Biochemist: The target is a DUF1904 domain-containing protein, with this sequence: MPHIVFRGITTEQLKHISKPLVEELAEICECGTDNFTLELPSSTFVFNGEEIEAFPLIEVKWFERGQEIRNRFAKAITTYVMDFGLPEVEVVFTVFTESAYYINGKHCAS

The starting antibody Fv, numbered sequentially along each chain, is: VH: QVQLQQSGTELVMPGASVKMSCKASGYNILRYSIHWVKQRPGQGLEWIGSIFPKNLRISHNEKFKGKATLTVDESSSTAYMQLSSLTSEDSAVYFCSRQGRTTSLLNYWGQGTSVTVSS VL: DIVLTQSPAILSVSPGERVSFSCRASQNIDSLLHWYQQRTNESPRLIIKYASKLESGIPSRFSGSGSGTDFTLSINSVESEDIADYYCQQSAKLPYTFGGGTKLELK

This is the structural model for those sequences.
Amino acid sequence: MPHIVFRGITTEQLKHISKPLVEELAEICECGTDNFTLELPSSTFVFNGEEIEAFPLIEVKWFERGQEIRNRFAKAITTYVMDFGLPEVEVVFTVFTESAYYINGKHCAS
Amino acid sequence: QVQLQQSGTELVMPGASVKMSCKASGYNILRYSIHWVKQRPGQGLEWIGSIFPKNLRISHNEKFKGKATLTVDESSSTAYMQLSSLTSEDSAVYFCSRQGRTTSLLNYWGQGTSVTVSS
Amino acid sequence: DIVLTQSPAILSVSPGERVSFSCRASQNIDSLLHWYQQRTNESPRLIIKYASKLESGIPSRFSGSGSGTDFTLSINSVESEDIADYYCQQSAKLPYTFGGGTKLELK
């Protein structure tokens, strides 16, 4: 059920890596590739009252799997994105609470 | 008004080193990588590598690792490339470039520095 | 490394003619291919990004097409200012690589 939000890369870049990246991440999680959602929202970055250029900022929203698996996820994402020639990549994790995640009106804690 | 001003023509002896400069203006140098590209006469373009001034991270084309050394001086907003152990194959025009508004695109270019290695 | 092969090496045309430039990649790069123009004694200038997207400020007579391994740059009516060398470049994987270039000449 990982939801991965990419900022500061292009649609073309995300499409290019999406299949091999998800295959690697699914292997790390020991789950199916159909558990992954990749998202590229439009975003505006602001610093000190000014718009600034976006930078690669990737958010992994998931159910917690521990530090070791998190490290492997972050490394995989970083490797794929840096191979485009990007000099800095930030990866951040946000943990779902099972009782707060609903599928067709039913939460995952039930 | 992004501008990259490169240092002038270099005439050098084989086996020597040369250090060229790329002075950036019109933007915050910490936020963008500087890339270096080689163009030999009558030949195409070769990507040498890049440096990110914020954290000094360097990416090299393996072909140029050990040949090209990339540095930056933040206080003068100037990137540098030093070429070592020069041979006639190093005779070329060398460009610096900055990524533009989109990632991985080389939108802004310096005017080039010509290096000639005498035989 | 991803090898980009450009053909032909030289294109000679009359003003107003349509021309096409070919670039082939040694492996699939999807649409992560870009085209540059370099006039004599000038730096390269980005003209087409991501195979088919026109860079801001570039005349609409320029267009790009292709995906995967085969890419085409076209000028639908050549003008004298278009005389230059043209290079393709891939950004799918480091190291960035460029094609060998195609020189556009007027007859």

Structural biologist: All the structures and binding effects here are computed rather than measured.

Biochemist: The first round is light I29Y, in CDR-L1, where Ile29 only grazes the target's His16. In what direction, if any, does it move binding?

Structural biologist: Predicted binding stays about where it is. Tyrosine also just grazes His16, so its ring seems to add nothing. Light Asp30 stops packing on the target's His16, and heavy Arg31 on its Ile52, at no evident cost. The starting design remains the running best.

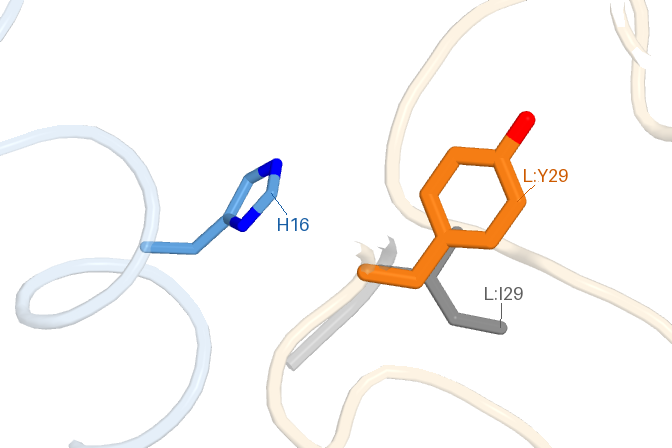
Light I29Y beside the target's His16, with the old side chain gray, the new one orange and target residues blue. Throughout, dashed lines are the polar contacts of just the one model drawn; the discussion ignores those that don't recur across predictions.

Biochemist: Heavy Ser33, in CDR-H1, brushes the target's Pro87. Does S33T weaken the hold?

Structural biologist: No, the modelled hold is essentially unaffected. Threonine is just as marginal a neighbour for Pro87, so its extra methyl group apparently finds little to rest against. The swap is not kept.

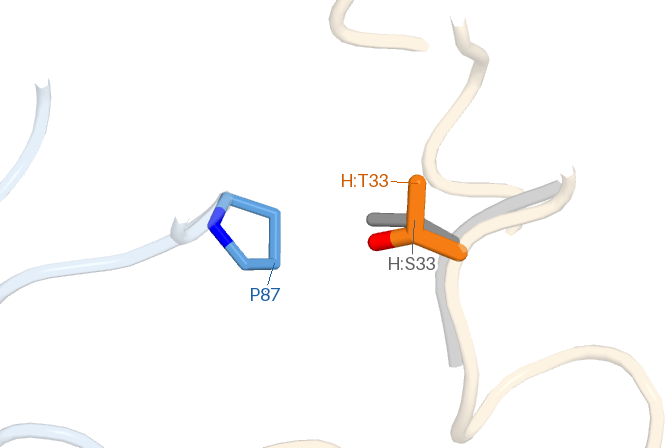
Heavy S33T with the target's Pro87.

Biochemist: Light Asp30, in CDR-L1, hydrogen-bonds to the target's His16 and packs against it. Characterise the effect of D30T.

Structural biologist: Favourable: predicted binding improves, and this becomes the running best. Threonine makes the same kinds of contact with His16, so those alone don't explain the gain. It may help to shed a negative charge near the target's Glu12 while keeping a group that can hydrogen-bond.

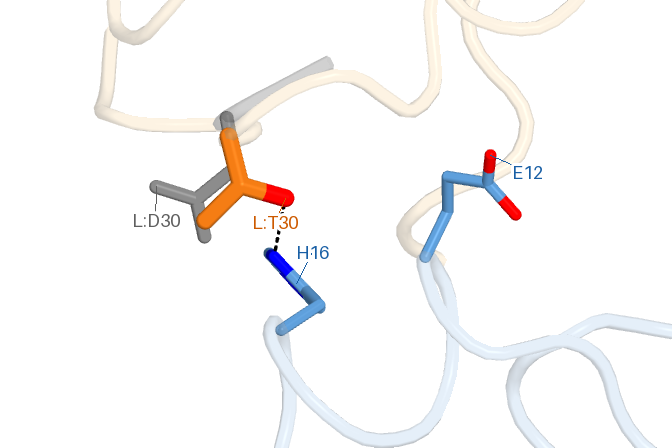
Light D30T with the target's Glu12 and His16.

Biochemist: Now heavy S104W comes with light K93H. Ser104, in CDR-H3, hydrogen-bonds to the target's Gln13 and Phe84 backbone, while Lys93, in CDR-L3, hardly reaches its Asp83. Does this variant bind more tightly or more loosely than the running best?

Structural biologist: More tightly, by prediction, and both swaps carry forward. Trp104 trades serine's bonds for one to the target's Gly8 backbone and packs against Gly8, Pro56, Leu86 and Pro87. His93 hydrogen-bonds to the target's His16 and Asp83 and rests against the latter.

Other contacts shift too. Heavy Arg31 gains a salt bridge to the target's Glu53, heavy Gln99 bonds to its Gly85 backbone, and the light Leu94 backbone gains a bond to its Asp83. Heavy Arg101 loses links to the target's Glu53 and Glu88, and heavy Thr102 leaves its Gly8. Covering a nonpolar patch and adding polar partners could each help, but the credit can't be divided.

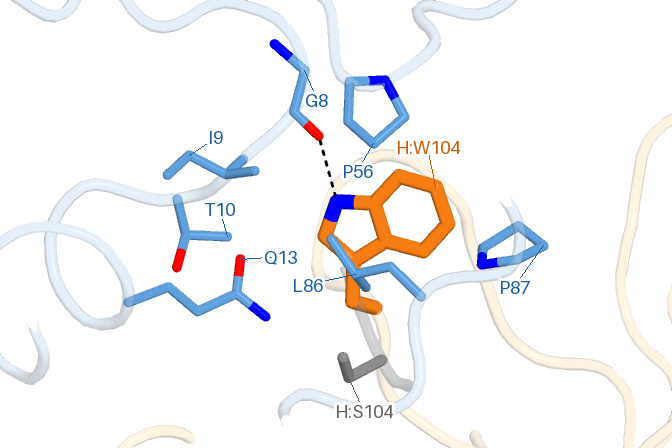
Heavy S104W among target residues including Gly8, Gln13, Pro56, Leu86 and Pro87.

Biochemist: Light Ile29 still only skims the target's His16. Which way, if any, does I29F move binding?

Structural biologist: Sharply downward in the prediction, so isoleucine stays. Phenylalanine scarcely meets His16, but light Thr30 loses its bond and packing there, and heavy Arg31 loses its bridge to the target's Glu53. The ring may disturb the loop. Yet tyrosine was tolerated in the starting design, so bulk alone is no explanation, and the difference remains unclear.

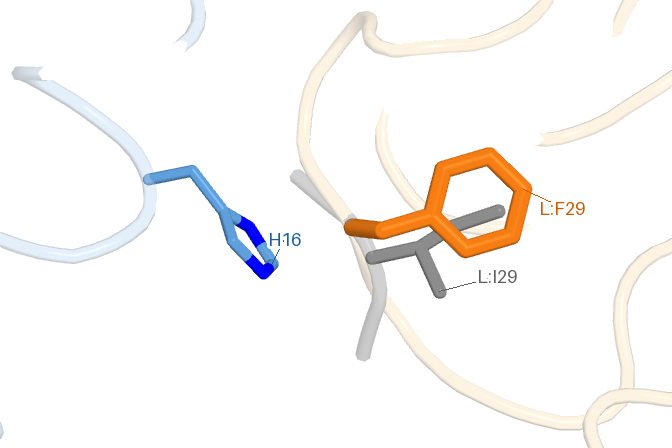
Light I29F with the target's His16.

Biochemist: Heavy Tyr32, in CDR-H1, lies against the target's Glu53 and hydrogen-bonds to it. Does Y32F reduce the hold?

Structural biologist: Yes, the computed hold is weaker, and tyrosine is retained. Phenylalanine still packs on Glu53 but has no hydroxyl to offer it, and heavy Arg101 loses a bond to the target's Ala54 backbone. That suggests the hydroxyl is a useful partner for the acidic side chain.

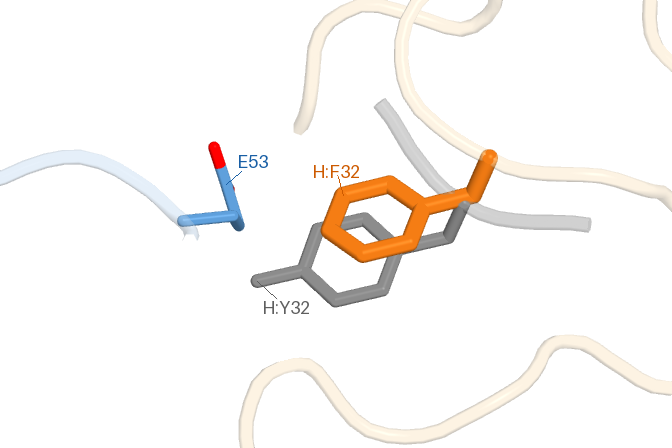
Heavy Y32F with the target's Glu53.

Biochemist: This round combines light Y50K and light L94V. Tyr50, in CDR-L2, packs against the target's Thr10 and Glu12. Leu94, in CDR-L3, bonds through its backbone to the target's Asp83 and sits against Gly85. What is the effect?

Structural biologist: Strongly unfavourable: predicted binding suffers badly, and neither swap is kept. The variant has no reliable placement on the target, so I can't describe new contacts. Losing the flat ring or shortening the leucine could each cost packing, but neither can be singled out.

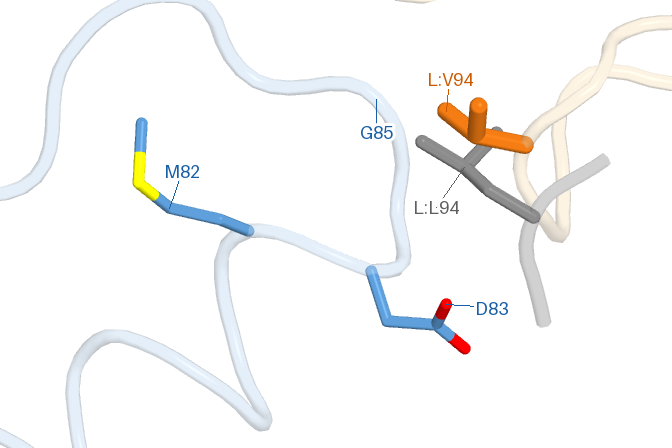
Light L94V with the target's Met82, Asp83 and Gly85.

Biochemist: Heavy Asn107, in CDR-H3, makes no lasting contact with the target. Is the N107D variant tighter or looser than the running best?

Structural biologist: Tighter, according to the prediction, making it the new running best. Aspartate has no lasting target contact either, but heavy Arg101 regains its salt bridge to the target's Glu88. The effect is probably indirect, perhaps through the new charge favouring a loop shape that positions the arginine.

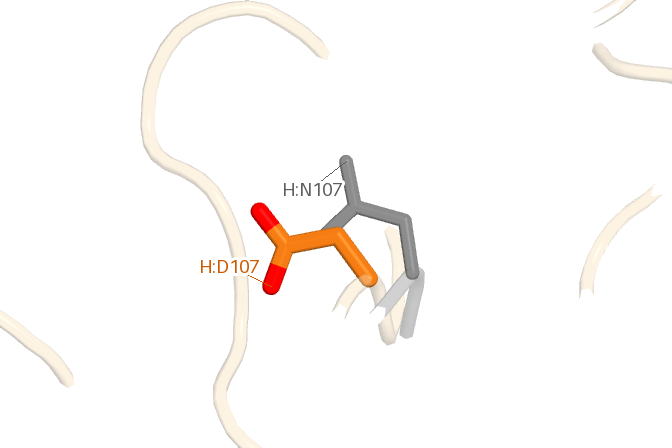
Heavy N107D, with no target residue close enough to be drawn.

Biochemist: Heavy Arg57, in CDR-H2, leans on the target's Met82, and heavy Gln99, in CDR-H3, bonds to its Gly85 backbone. Where do R57K and Q99E together take binding?

Structural biologist: Far downward, as computed, and both are dropped. No trustworthy bound arrangement emerges. Lysine lacks arginine's flat end group for packing, and glutamate cannot ordinarily donate a hydrogen bond as glutamine can. Either might matter, but this round doesn't separate them.

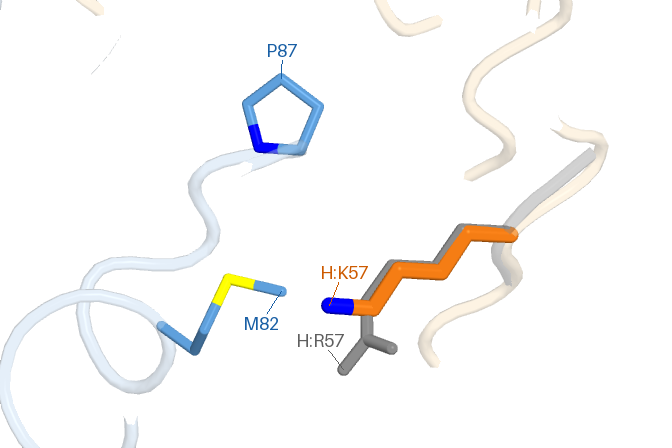
Heavy R57K with the target's Met82 and Pro87, the variant laid onto the earlier design's pose.

Biochemist: Heavy Phe52, in CDR-H2, packs against the target's Pro87 and Glu88. Does F52Y loosen the grip?

Structural biologist: No, the predicted grip is about the same, and phenylalanine stays. Tyrosine preserves the packing and adds a hydrogen bond to Glu88. That bond may merely replace bonds to water, a reminder that an extra contact need not bring a net gain.

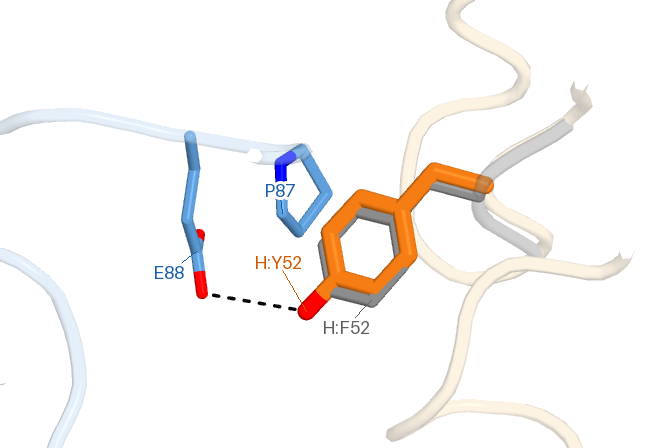
Heavy F52Y with the target's Pro87 and Glu88.

Biochemist: Light Leu32, in CDR-L1, nestles against the target's Glu12, Gln13, His16 and Phe84. Characterise L32I.

Structural biologist: Neutral: modelled binding is much the same, so the swap isn't adopted. Isoleucine touches the same residues, suggesting that this helical surface accepts a nonpolar side chain of that size with either branching pattern.

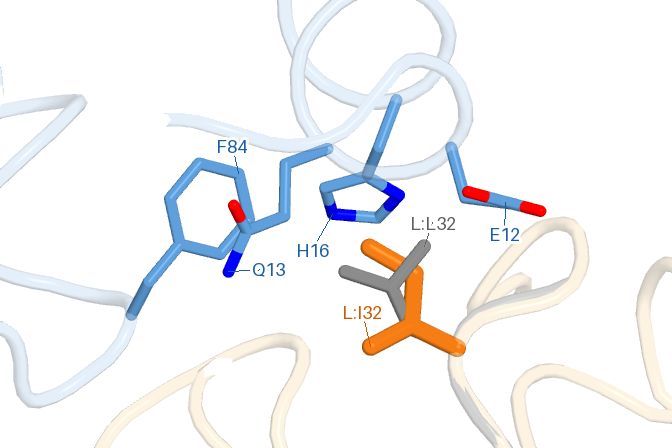
Light L32I with the target's Glu12, Gln13, His16 and Phe84.

Biochemist: Light Tyr96, in CDR-L3, bonds to the target's Phe84 backbone and packs on Phe84 and Gly85. Does Y96R bind more tightly or more loosely?

Structural biologist: It is expected to bind more loosely, and the running best stands. Arginine keeps the bond to the backbone but loses the packing. A flexible, charged side chain probably covers this spot less well than an aromatic ring.

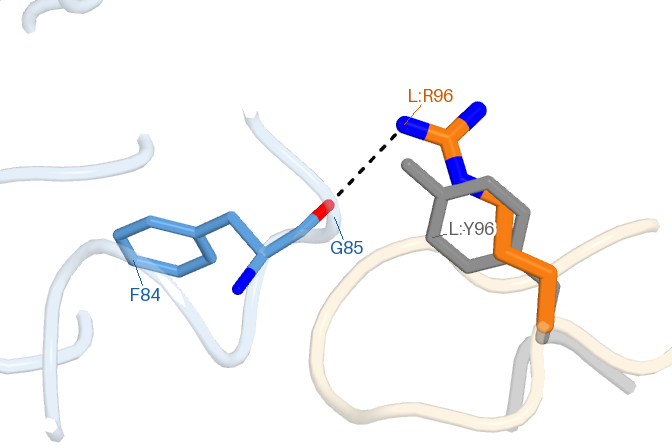
Light Y96R with the target's Phe84 and Gly85.

Biochemist: Heavy Asn55, in CDR-H2, makes only glancing contact with the target's Pro87. In what direction does N55D move binding, if at all?

Structural biologist: The prediction shows no real movement, and asparagine remains. Aspartate has no persistent target contact, so the position looks peripheral. Heavy Arg31 also loses its salt bridge to the target's Glu53, which hints that this bridge is dispensable.

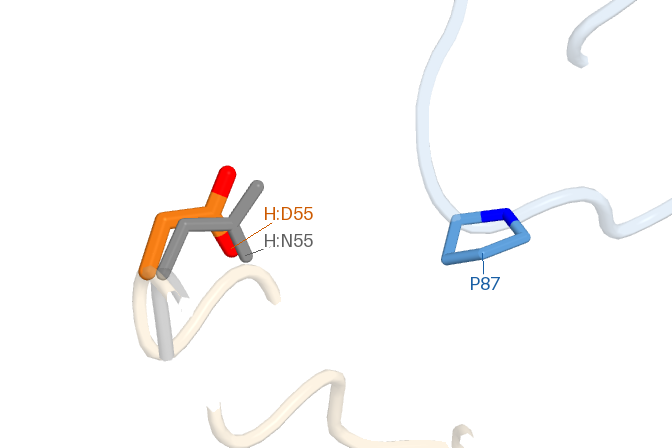
Heavy N55D with the target's Pro87.

Biochemist: Next are heavy W104P and light Y50I. Trp104 bonds to the target's Gly8 backbone and covers Pro56, Leu86 and Pro87, while Tyr50 rests on its Thr10 and Glu12. Do they reduce the hold?

Structural biologist: Yes, the predicted hold is greatly reduced, and both are discarded. Pro104 only brushes the target's Gln13 and Phe84, and Ile50 keeps Glu12 but loses Thr10. Salt bridges disappear from heavy Arg31, heavy Arg101 and light Lys53 to the target's Glu53, Glu88 and Glu12, respectively. Heavy Lys54 and Thr102 gain packing on the target's Glu88 and Ala54, evidently too little to compensate. Lost aromatic surface is a plausible cause, as is proline constraining the loop, but the swaps can't be judged individually.

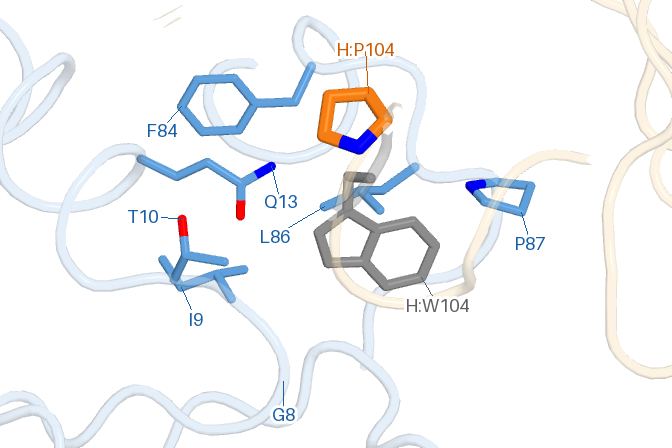
Heavy W104P among target residues including Gly8, Gln13, Phe84, Leu86 and Pro87.

Biochemist: Light Leu94 has its backbone bonded to the target's Asp83 and packs against Gly85. What is the effect of L94F?

Structural biologist: Unfavourable: computed binding suffers, so leucine stays. The backbone bonds survive, but the packing on Gly85 goes. Leucine's shape seems to suit this spot better than a rigid ring, which also fits the earlier variant containing valine, though that carried another swap.

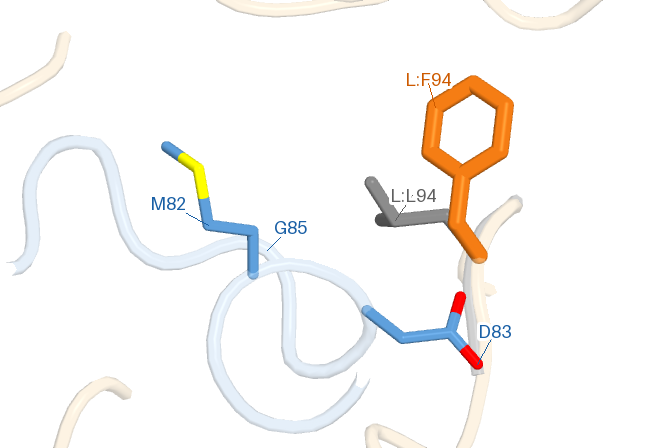
Light L94F with the target's Met82, Asp83 and Gly85.

Biochemist: Light Thr30 hydrogen-bonds to the target's His16 and packs against it. Is T30L tighter or looser than the running best?

Structural biologist: Much looser in the prediction, and it is not kept. Leucine still packs on His16, but its side chain cannot hydrogen-bond. Aspartate and threonine both make that bond, so a small polar partner for the histidine appears important.

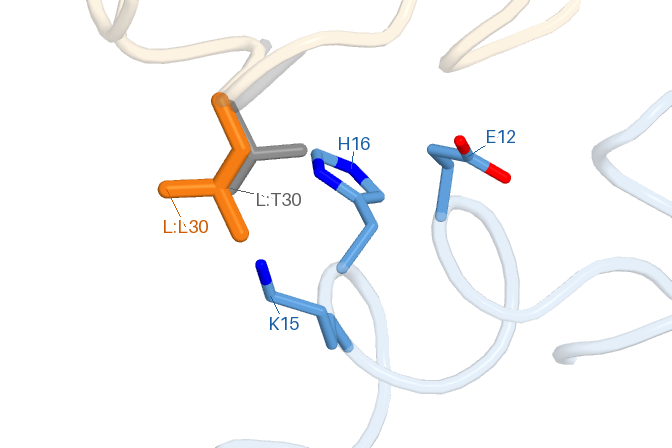
Light T30L with the target's Glu12, Lys15 and His16.

Biochemist: Which design is best overall?

Structural biologist: The one carrying light D30T and K93H with heavy S104W and N107D. It is predicted to bind far better than the start, with a confidently modelled interface. Its sequence is: VH: QVQLQQSGTELVMPGASVKMSCKASGYNILRYSIHWVKQRPGQGLEWIGSIFPKNLRISHNEKFKGKATLTVDESSSTAYMQLSSLTSEDSAVYFCSRQGRTTWLLDYWGQGTSVTVSS VL: DIVLTQSPAILSVSPGERVSFSCRASQNITSLLHWYQQRTNESPRLIIKYASKLESGIPSRFSGSGSGTDFTLSINSVESEDIADYYCQQSAHLPYTFGGGTKLELK

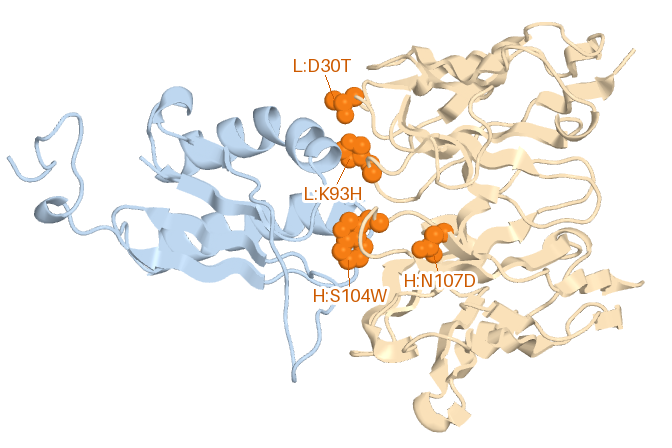
The whole final complex, with the target pale blue, the binder pale orange and side chains that differ from the start as orange spheres.

Biochemist: What does this target want from a binder?

Structural biologist: Along the target's helix bearing Glu12 and His16, the predictions favour a small, neutral hydrogen-bonding residue at light 30 and leucine or isoleucine at light 32. Light Tyr50 and Lys53 supply packing and a salt bridge beside them. Against the target's Asp83 to Gly85, they favour light Leu94 and Tyr96, which combine hydrogen bonds with close packing.

Heavy Trp104 over the target's Pro56, Leu86 and Pro87 is favoured as a pair with light His93. The target's Glu53 appears to want a donor such as heavy Tyr32, and its Pro87 and Glu88 accept either phenylalanine or tyrosine at heavy 52. Heavy Asp107 seems to help indirectly, with heavy Arg101 reaching the target's Glu88.

The predictions argue against removing the hydroxyl at heavy 32, and against phenylalanine at light 29 or 94, leucine at light 30 and arginine at light 96. Replacing light Tyr50 or heavy Arg57, Gln99 or Trp104 also looks risky, though that evidence comes only from paired swaps.